# Editing a minibinder against a YopX domain protein

The target, a YopX protein domain-containing protein from metagenomes: MNNIKFRQAIFLGDEFHHWHYWGFIDGAFIGPETNLSSTSEALKNSQMFTTLLDKNKARIYEGDKVKDWHNDYKAVVVEWDEGWSGFAPFINFTNHHQSDMTEVIGNIYESD

The starting minibinder, 64 residues long: MERKEIIEKNGYRIVKDLDDPNTELLIFPLESKDGKVNVLIVERDKKGRIISARLEEIPESELQ

Predicted structure:
């Protein structure tokens, strides 16, 4: 149940404003943002927790930019792969030791 | 006629309808009480985007 986590990117106009974290949080279910006046109310901006932690014990979410030894320490985006029903680049990883060498360096919604 | 692929993950399962390949359902069991379980059902489209999320209550026997 601690693995049932999502984040929803909330925009003010065209700019990222903040994350709304939803799912099973602190022993309770919190739903997606219900503020209907927001232009980012659609679930299309929601990203799932991969169940993996990076080398700094940060949660790795869908849409994060990560680097590790598997990718020659090049940045890749964590994406749902419909064909494998899992998260690239981690689809072939079967244990959390592989993510212990991973570093989250950003995400697709918070531009630098 | 109706064909479903079920993939078990850590803490949830994925249901693919082979006759309707446009979406995947992710089913997350939450709390159980009185022989029923609350589930979160998340739907992804064929591009992998989350397009719906809903809570349902189902009999525990349906998760066996």
């Amino acid at each position: 149940m601690n693995n049932i986590k999502f984040r929803q990117a909330i925009f003010l106009g065209d700019e990222f404003h903040h994350w709304h974290y939803w799912g099973f949080i602190d022993g309770a279910f919190i739903g997606p943002e219900t503020n209907l006046s927001s232009t980012s109310e659609a679930l299309k901006n929601s990203q799932m927790f991969t169940t993996l932690l990076d080398k700094n014990k940060a949660r790795i979410y869908e849409g994060d930019k990560v680097k590790d030894w598997h990718n020659d320490y090049k940045a890749v985006v964590v994406e749902w792969d419909e064909g494998w029903s899992g998260f690239a680049p981690f689809i072939n990883f079967t244990n959390h030791h592989q993510s212990d060498m991973t570093e989250v360096i950003g995400n697709i919604y918070e531009s630098d | 006629m109706e064909r479903k692929e079920i993939i078990e993950k850590n803490g949830y399962r994925i249901v693919k309808d082979l006759d309707d390949p446009n979406t995947e359902l992710l089913i997350f069991p939450l709390e159980s009480k009185d022989g029923k379980v609350n589930v979160l059902i998340v739907e992804r489209d064929k591009k992998g985007r989350i397009i719906s999320a809903r809570l349902e209550e189902i009999p525990e026997s349906e998760l066996q």

The binder lays its strands over a largely hydrophobic target surface that includes I4, F6, W22, F29, M48 and W80. Nearby, the target's E62, E82 and S85 offer polar contacts. All structures and binding changes here are computed by a model, not measured. Each variant is made from the baseline, the best design so far, and compared with it.

## I14L + F28M

Binder strand residues I14 and F28 lie against the target's W80 and S85, and its I4, F6 and M48, respectively. What follows from reshaping both?

The pair is predicted to weaken binding greatly, and the model finds no reliable placement. Shape may matter as well as hydrophobicity, though neither edit is isolated.

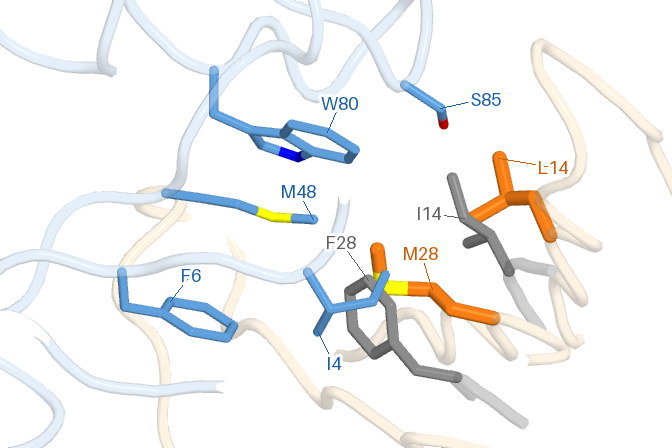
I14L and F28M near target I4, F6, M48, W80 and S85, with old side chains gray, new ones orange and target residues blue. Only one of the repeated predictions is pictured each time, with dashes for its possible hydrogen bonds; the text follows the consensus of the predictions, so the two can differ.

## L26F + A53K

In the binder's strands, L26 touches target M48 and W80, and A53 touches target W22 and L43. How do larger side chains fare?

This variant is a poorer predicted binder. It docks differently, with F26 on target I4 and K53 on target M48, suggesting that the original arrangement cannot accommodate one or both.

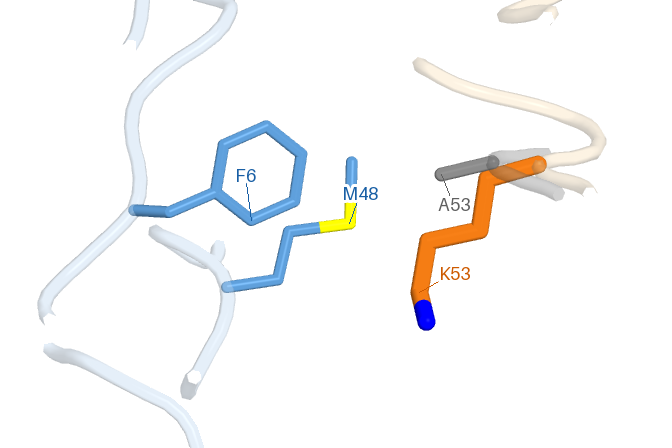
A53K near target F6 and M48, with the old binder laid onto the new pose.

## R44E + I50V

Binder R44, on a strand, forms a salt bridge with target E62 and leans on target W80. The binder's loop residue I50 meets target F6, L43 and S46. What do charge reversal and trimming do?

The variant is far less likely to bind, by the model, which gives no dependable pose. Glutamate probably repels target E62, and valine may also fill its space less well.

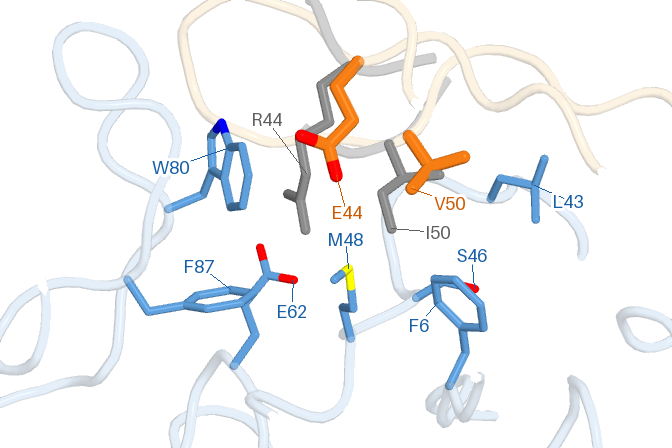
R44E and I50V laid onto the earlier pose, near target F6, L43, E62 and W80.

## R44K

How does lysine compare with binder R44 beside target E62 and W80?

The edit is predicted to be neutral, and the baseline stays. Lysine keeps both contacts, although binder A53 loses target W22. A positive charge on a long side chain seems sufficient.

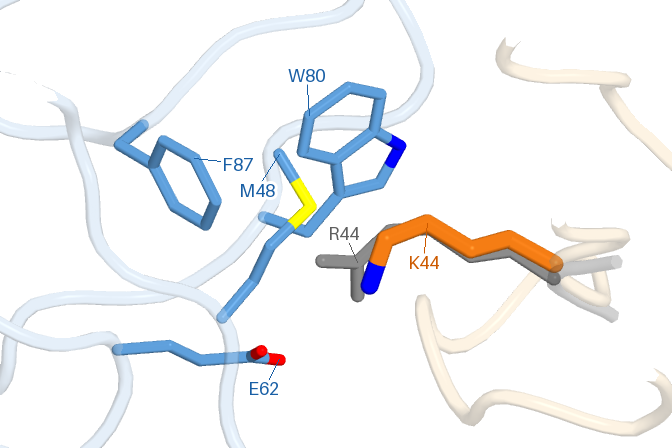
R44K near target E62 and W80.

## L40A + G48N

The binder's strand residue L40 contacts target F6 and F29, while its loop residue G48 only grazes target E62 and W80. What happens when one shrinks and the other grows?

Together they are predicted to weaken binding. N48 rests on target W80 and hydrogen-bonds to its backbone, but A40 touches only target I4, and binder F28 loses target F6. The lost aromatic packing may outweigh the new bond.

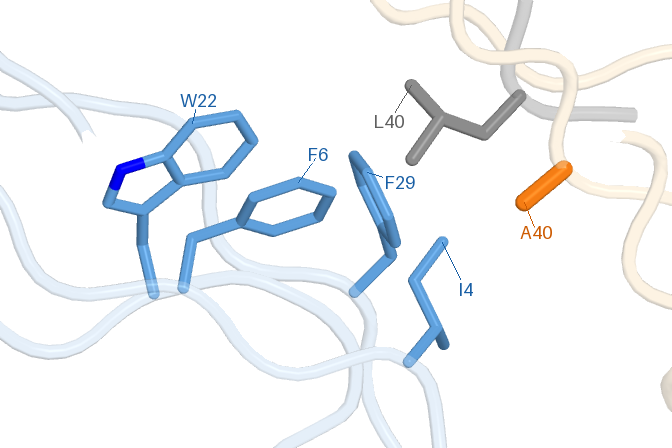
L40A near target I4, F6, W22 and F29.

## Y12F + L30I

Binder Y12, in a loop, touches target M48, and binder L30, on a strand, touches target I4. What do close chemical relatives change?

Predicted binding is about the same, so neither edit is kept. F12 retains target M48, while I30 shifts to target F24. The tyrosine hydroxyl appears dispensable.

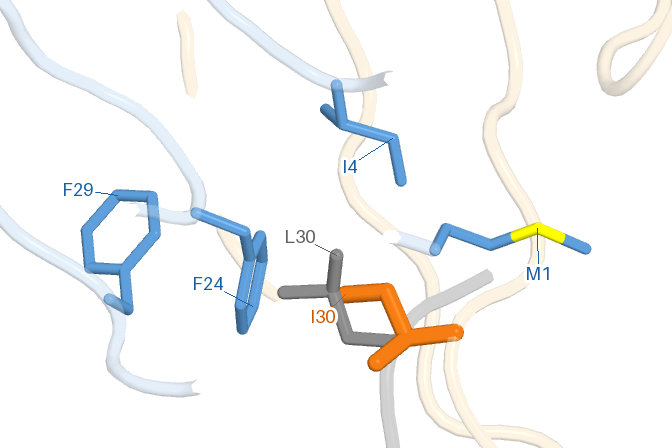
L30I near target M1, I4, F24 and F29.

## K9L + R44Q

The binder's loop residue K9 hydrogen-bonds to the backbone of target S85, and its R44 pairs with target E62. What if both become uncharged?

The change is predicted to be strongly deleterious, leaving no trustworthy pose. Leucine's side chain cannot hydrogen-bond and glutamine cannot form a salt bridge, so either loss could contribute.

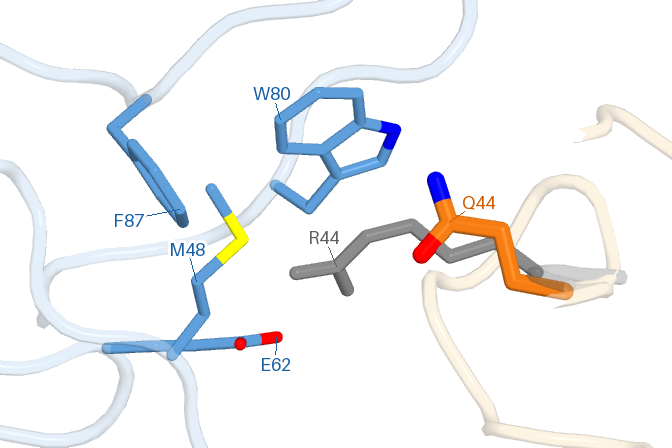
R44Q laid onto the earlier pose, near target E62 and W80.

## K9R

Binder K9 bonds to the backbone of target S85. What does arginine do in its place?

The edit is predicted to strengthen binding and enters the baseline. R9 hydrogen-bonds to the backbones of both target W84 and S85, probably because its broad guanidinium group can serve two acceptors at once.

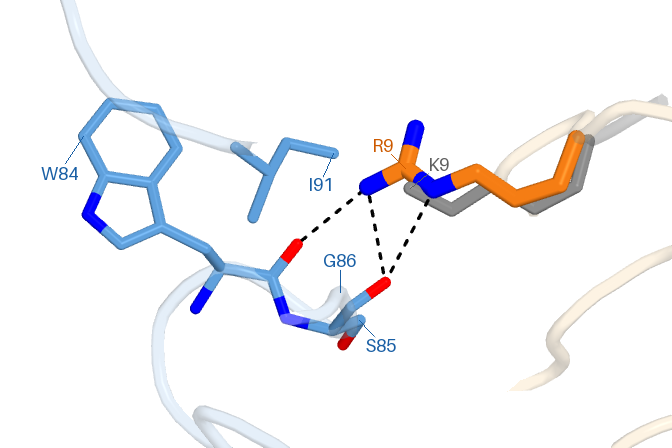
K9R near target W84 and S85.

## R9L + Y12F

Binder R9 holds the target backbone at W84 and S85, and binder Y12 touches target M48. How does a less polar pair perform?

It gives a poorer predicted binder. F12 keeps its contact, but L9 makes no lasting one. Since Y12F was part of a neutral variant earlier, the missing hydrogen bonds are the likelier cause.

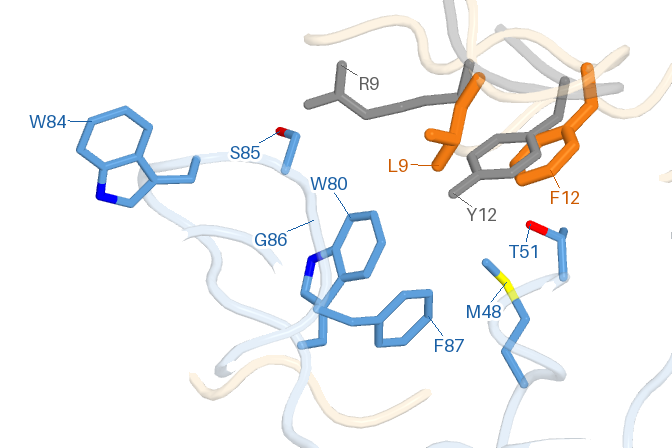
R9L and Y12F near target M48, W84 and S85.

## I50F

Binder I50 sits against target F6, L43 and S46. What is the effect of a ring here?

The model makes this variant less likely to bind. F50 touches the same three residues, while binder A53 loses target W22. That loss also accompanied the neutral R44K, so the contacts alone do not explain the result.

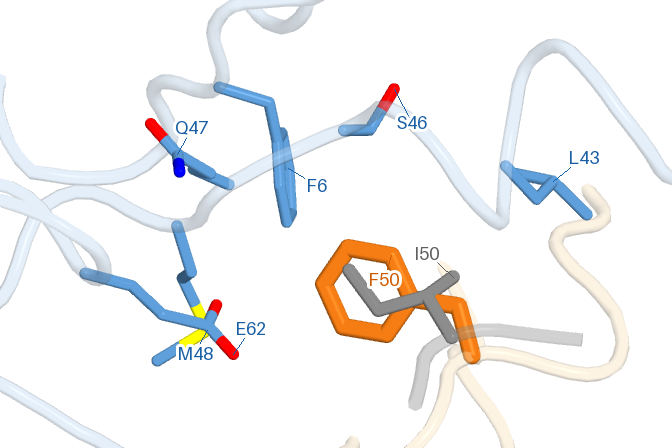
I50F near target F6, L43 and S46.

## R9K + K16L

Binder R9 bonds to the backbone of target W84 and S85. Binder K16, on a strand, bonds to target S85 and the backbone of target E82. How do lysine and leucine compare?

The pair is predicted to be deleterious. Both new residues merely brush the target's W84–S85 region. Binder N10 gains a hydrogen bond to target T51, apparently too little to compensate.

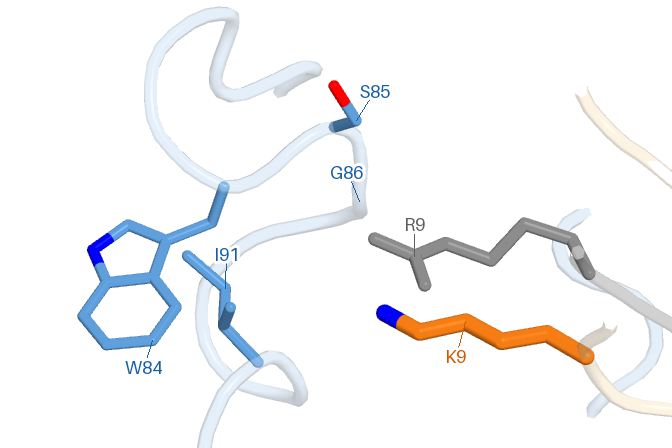
R9K near target W84 and S85.

## D20N + L40F

The binder's loop residue D20 has no persistent target contact, whereas its L40 touches target F6 and F29. What do an amide and a ring bring?

This is a better predicted binder, and both edits join the baseline. F40 reaches target I4, F6, F24 and F29, although binder F28 loses target F6 and binder I50 loses target S46. N20 stays out of contact. Fuller packing in the aromatic patch is the likely reason, but the charge change may contribute.

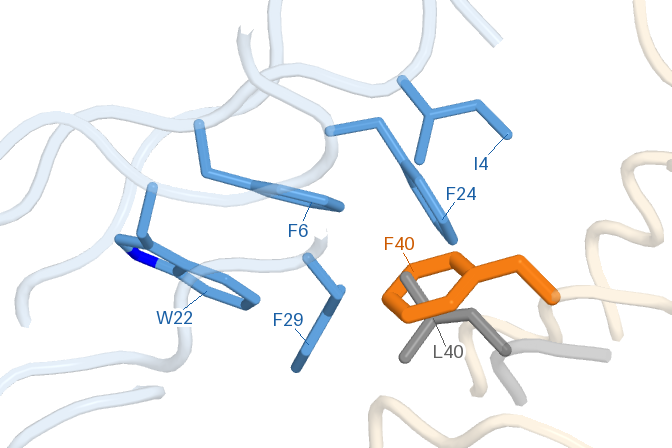
L40F near target I4, F6, F24 and F29.

## L26K + S52H

Binder L26 lies on target M48 and W80, and the binder's strand residue S52 skims target L43. How are lysine and histidine received?

They are predicted to weaken binding sharply. Both keep the old contacts, but binder Y12, L30 and A53 lose hydrophobic partners, and binder R49 approaches the like-charged target K44. Placing a charge against target M48 and W80 is plausibly costly.

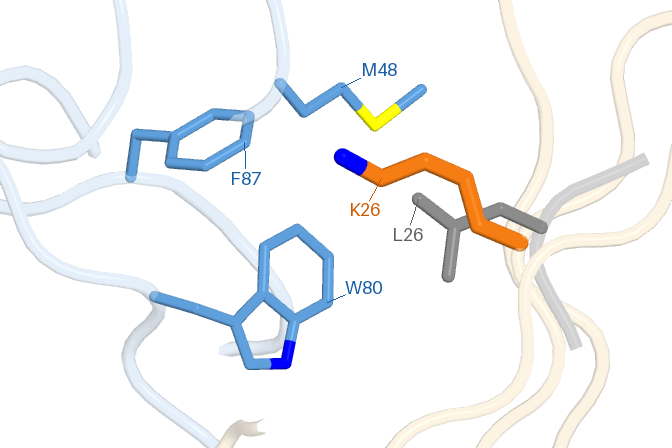
L26K near target M48 and W80.

## I50F with F40 present

Binder I50 now touches only target F6 and L43. How does phenylalanine fare in this setting?

The edit is again predicted to be deleterious. F50 adds target W22 and S46, while binder A53 loses target W22. The rigid ring may crowd this corner, so extra contacts need not mean a better fit.

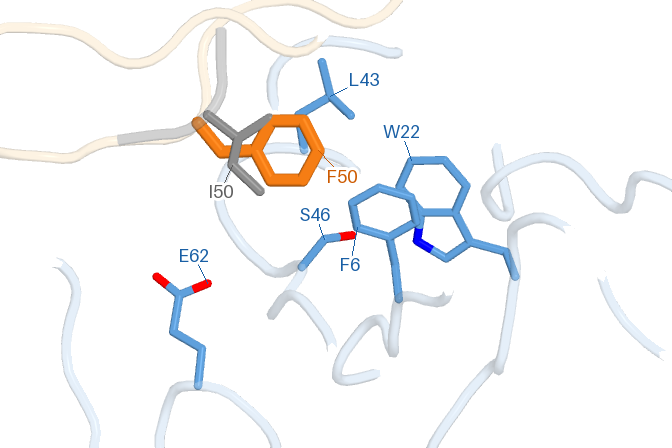
I50F near target F6, W22, L43 and S46.

## R13K + I50M

The binder's strand residue R13 makes no stable target contact, and its I50 meets target F6 and L43. What comes of lysine and methionine?

The variant is more likely to bind, by the model, and becomes the baseline. M50 touches target F6 and S46, giving up L43, while K13 remains out of contact. Flexible methionine may fit where a ring does not, though neither edit is tested alone.

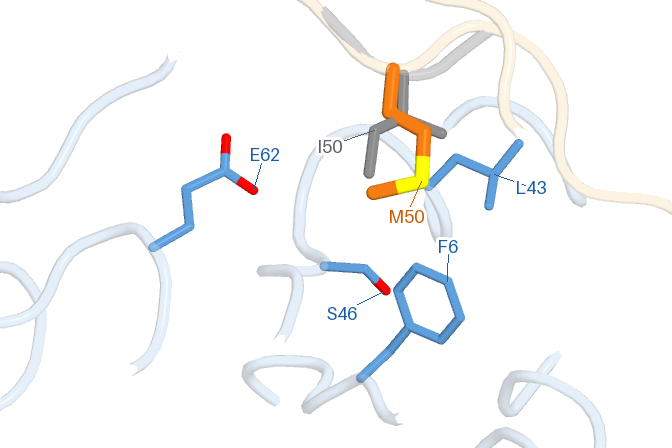
I50M near target F6, L43 and S46.

## L30M

In this baseline, binder L30 contacts target M1 and F24. What does a longer side chain do?

The edit is predicted to be neutral and is not kept. M30 adds target I4 to those contacts, suggesting a position tolerant of similar hydrophobic residues.

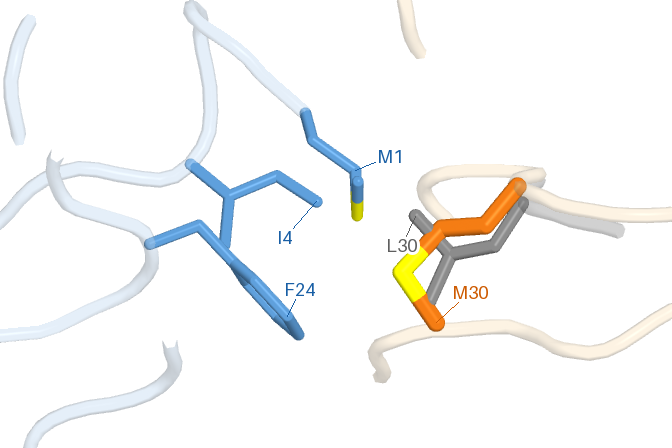
L30M near target M1, I4 and F24.

## E24Q + V42F

On the binder's strands, E24 hydrogen-bonds to target W80 and S85 close to the like-charged target E82, and V42 touches target F6. What results from removing the charge and adding bulk?

The result is a much poorer predicted binder. Q24 keeps those bonds and adds bonds to target E82, and F42 still touches target F6. Neighboring contacts rearrange, with binder F40 losing target I4 and binder L55 losing target F24. Crowding by F42 is possible, but the contacts do not settle the cause.

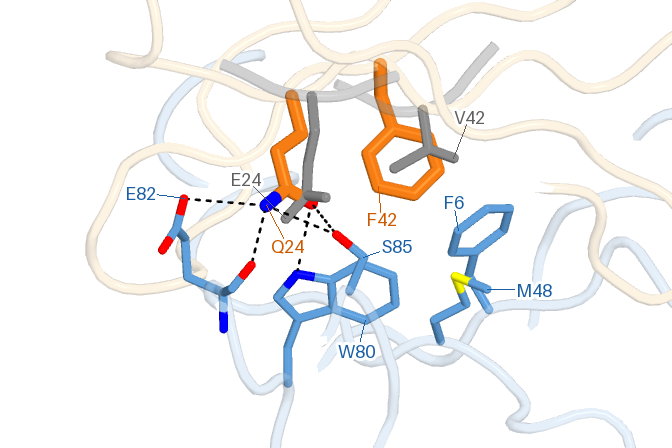
E24Q and V42F near target F6, W80, E82 and S85.

## K16R + F40L

Binder K16 now bonds to target S85 alone, and binder F40 covers target I4, F6 and F29. How do arginine and leucine perform?

The combination is predicted to weaken binding. R16 adds bonds to the backbone of target E82 and G83, but L40 loses target I4, and binder L30 and L55 lose target F24. This supports the inference that position 40 benefits from a ring.

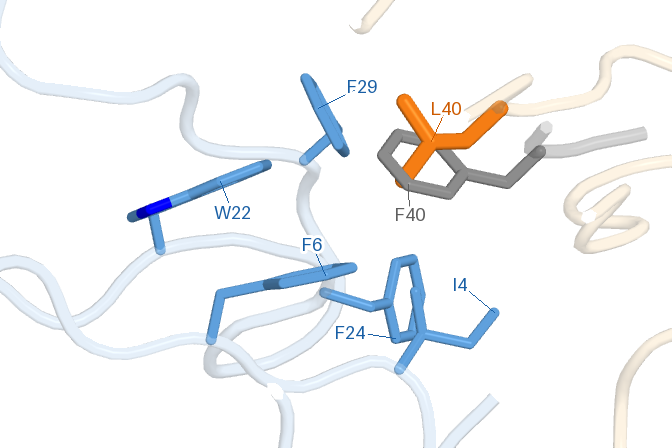
F40L near target I4, F6, F24 and F29.

## E24N + L26V

Binder E24 bonds to target W80 and S85, and binder L26 rests against target M48 and W80. What happens when both are shortened?

Binding is predicted to weaken. V26 keeps its partners, but N24 bonds only to target E82. Asparagine may be too short to reach the original pair.

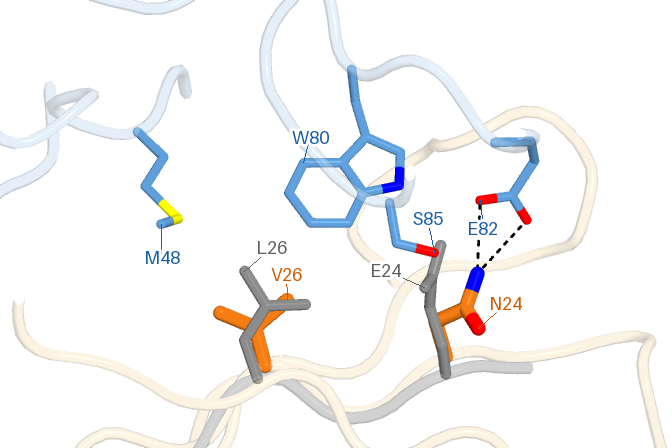
E24N and L26V near target M48, W80, E82 and S85.

## What this target wants

The best design carries K9R + R13K + D20N + L40F + I50M. It is a far better predicted binder than the start, with a confidently modelled interface.

Its sequence: MERKEIIERNGYKIVKDLDNPNTELLIFPLESKDGKVNVFIVERDKKGRMISARLEEIPESELQ

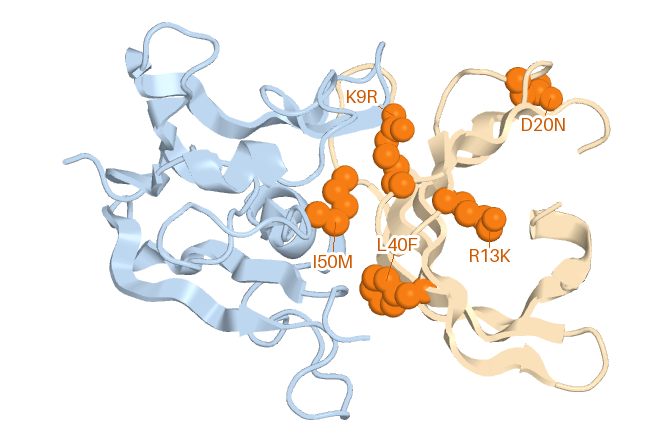
The final complex, with the target pale blue, the binder pale orange and side chains that differ from the start as orange spheres.

The predictions favor a well-fitted hydrophobic face. Binder I14, L26 and F28 cover the target surface from W80 across M48 to I4. Phenylalanine at binder position 40 suits target I4, F6 and F29, while V42 and a flexible M50 flank target F6. Binder positions 12 and 30 appear to accept close substitutes.

For polar contacts, the model favors arginine at binder position 9, facing the backbone of target W84 and S85, and a positive residue at 44, facing target E62. It also favors retaining binder K16 and E24, which both hydrogen-bond to target S85.

The predictions argue against phenylalanine at binder position 50. More tentatively, since the evidence comes from paired edits, they disfavor losing the positive charge at 44, placing lysine at 26 or 53, adding a ring at 26 or 42, and shrinking 24 or 40.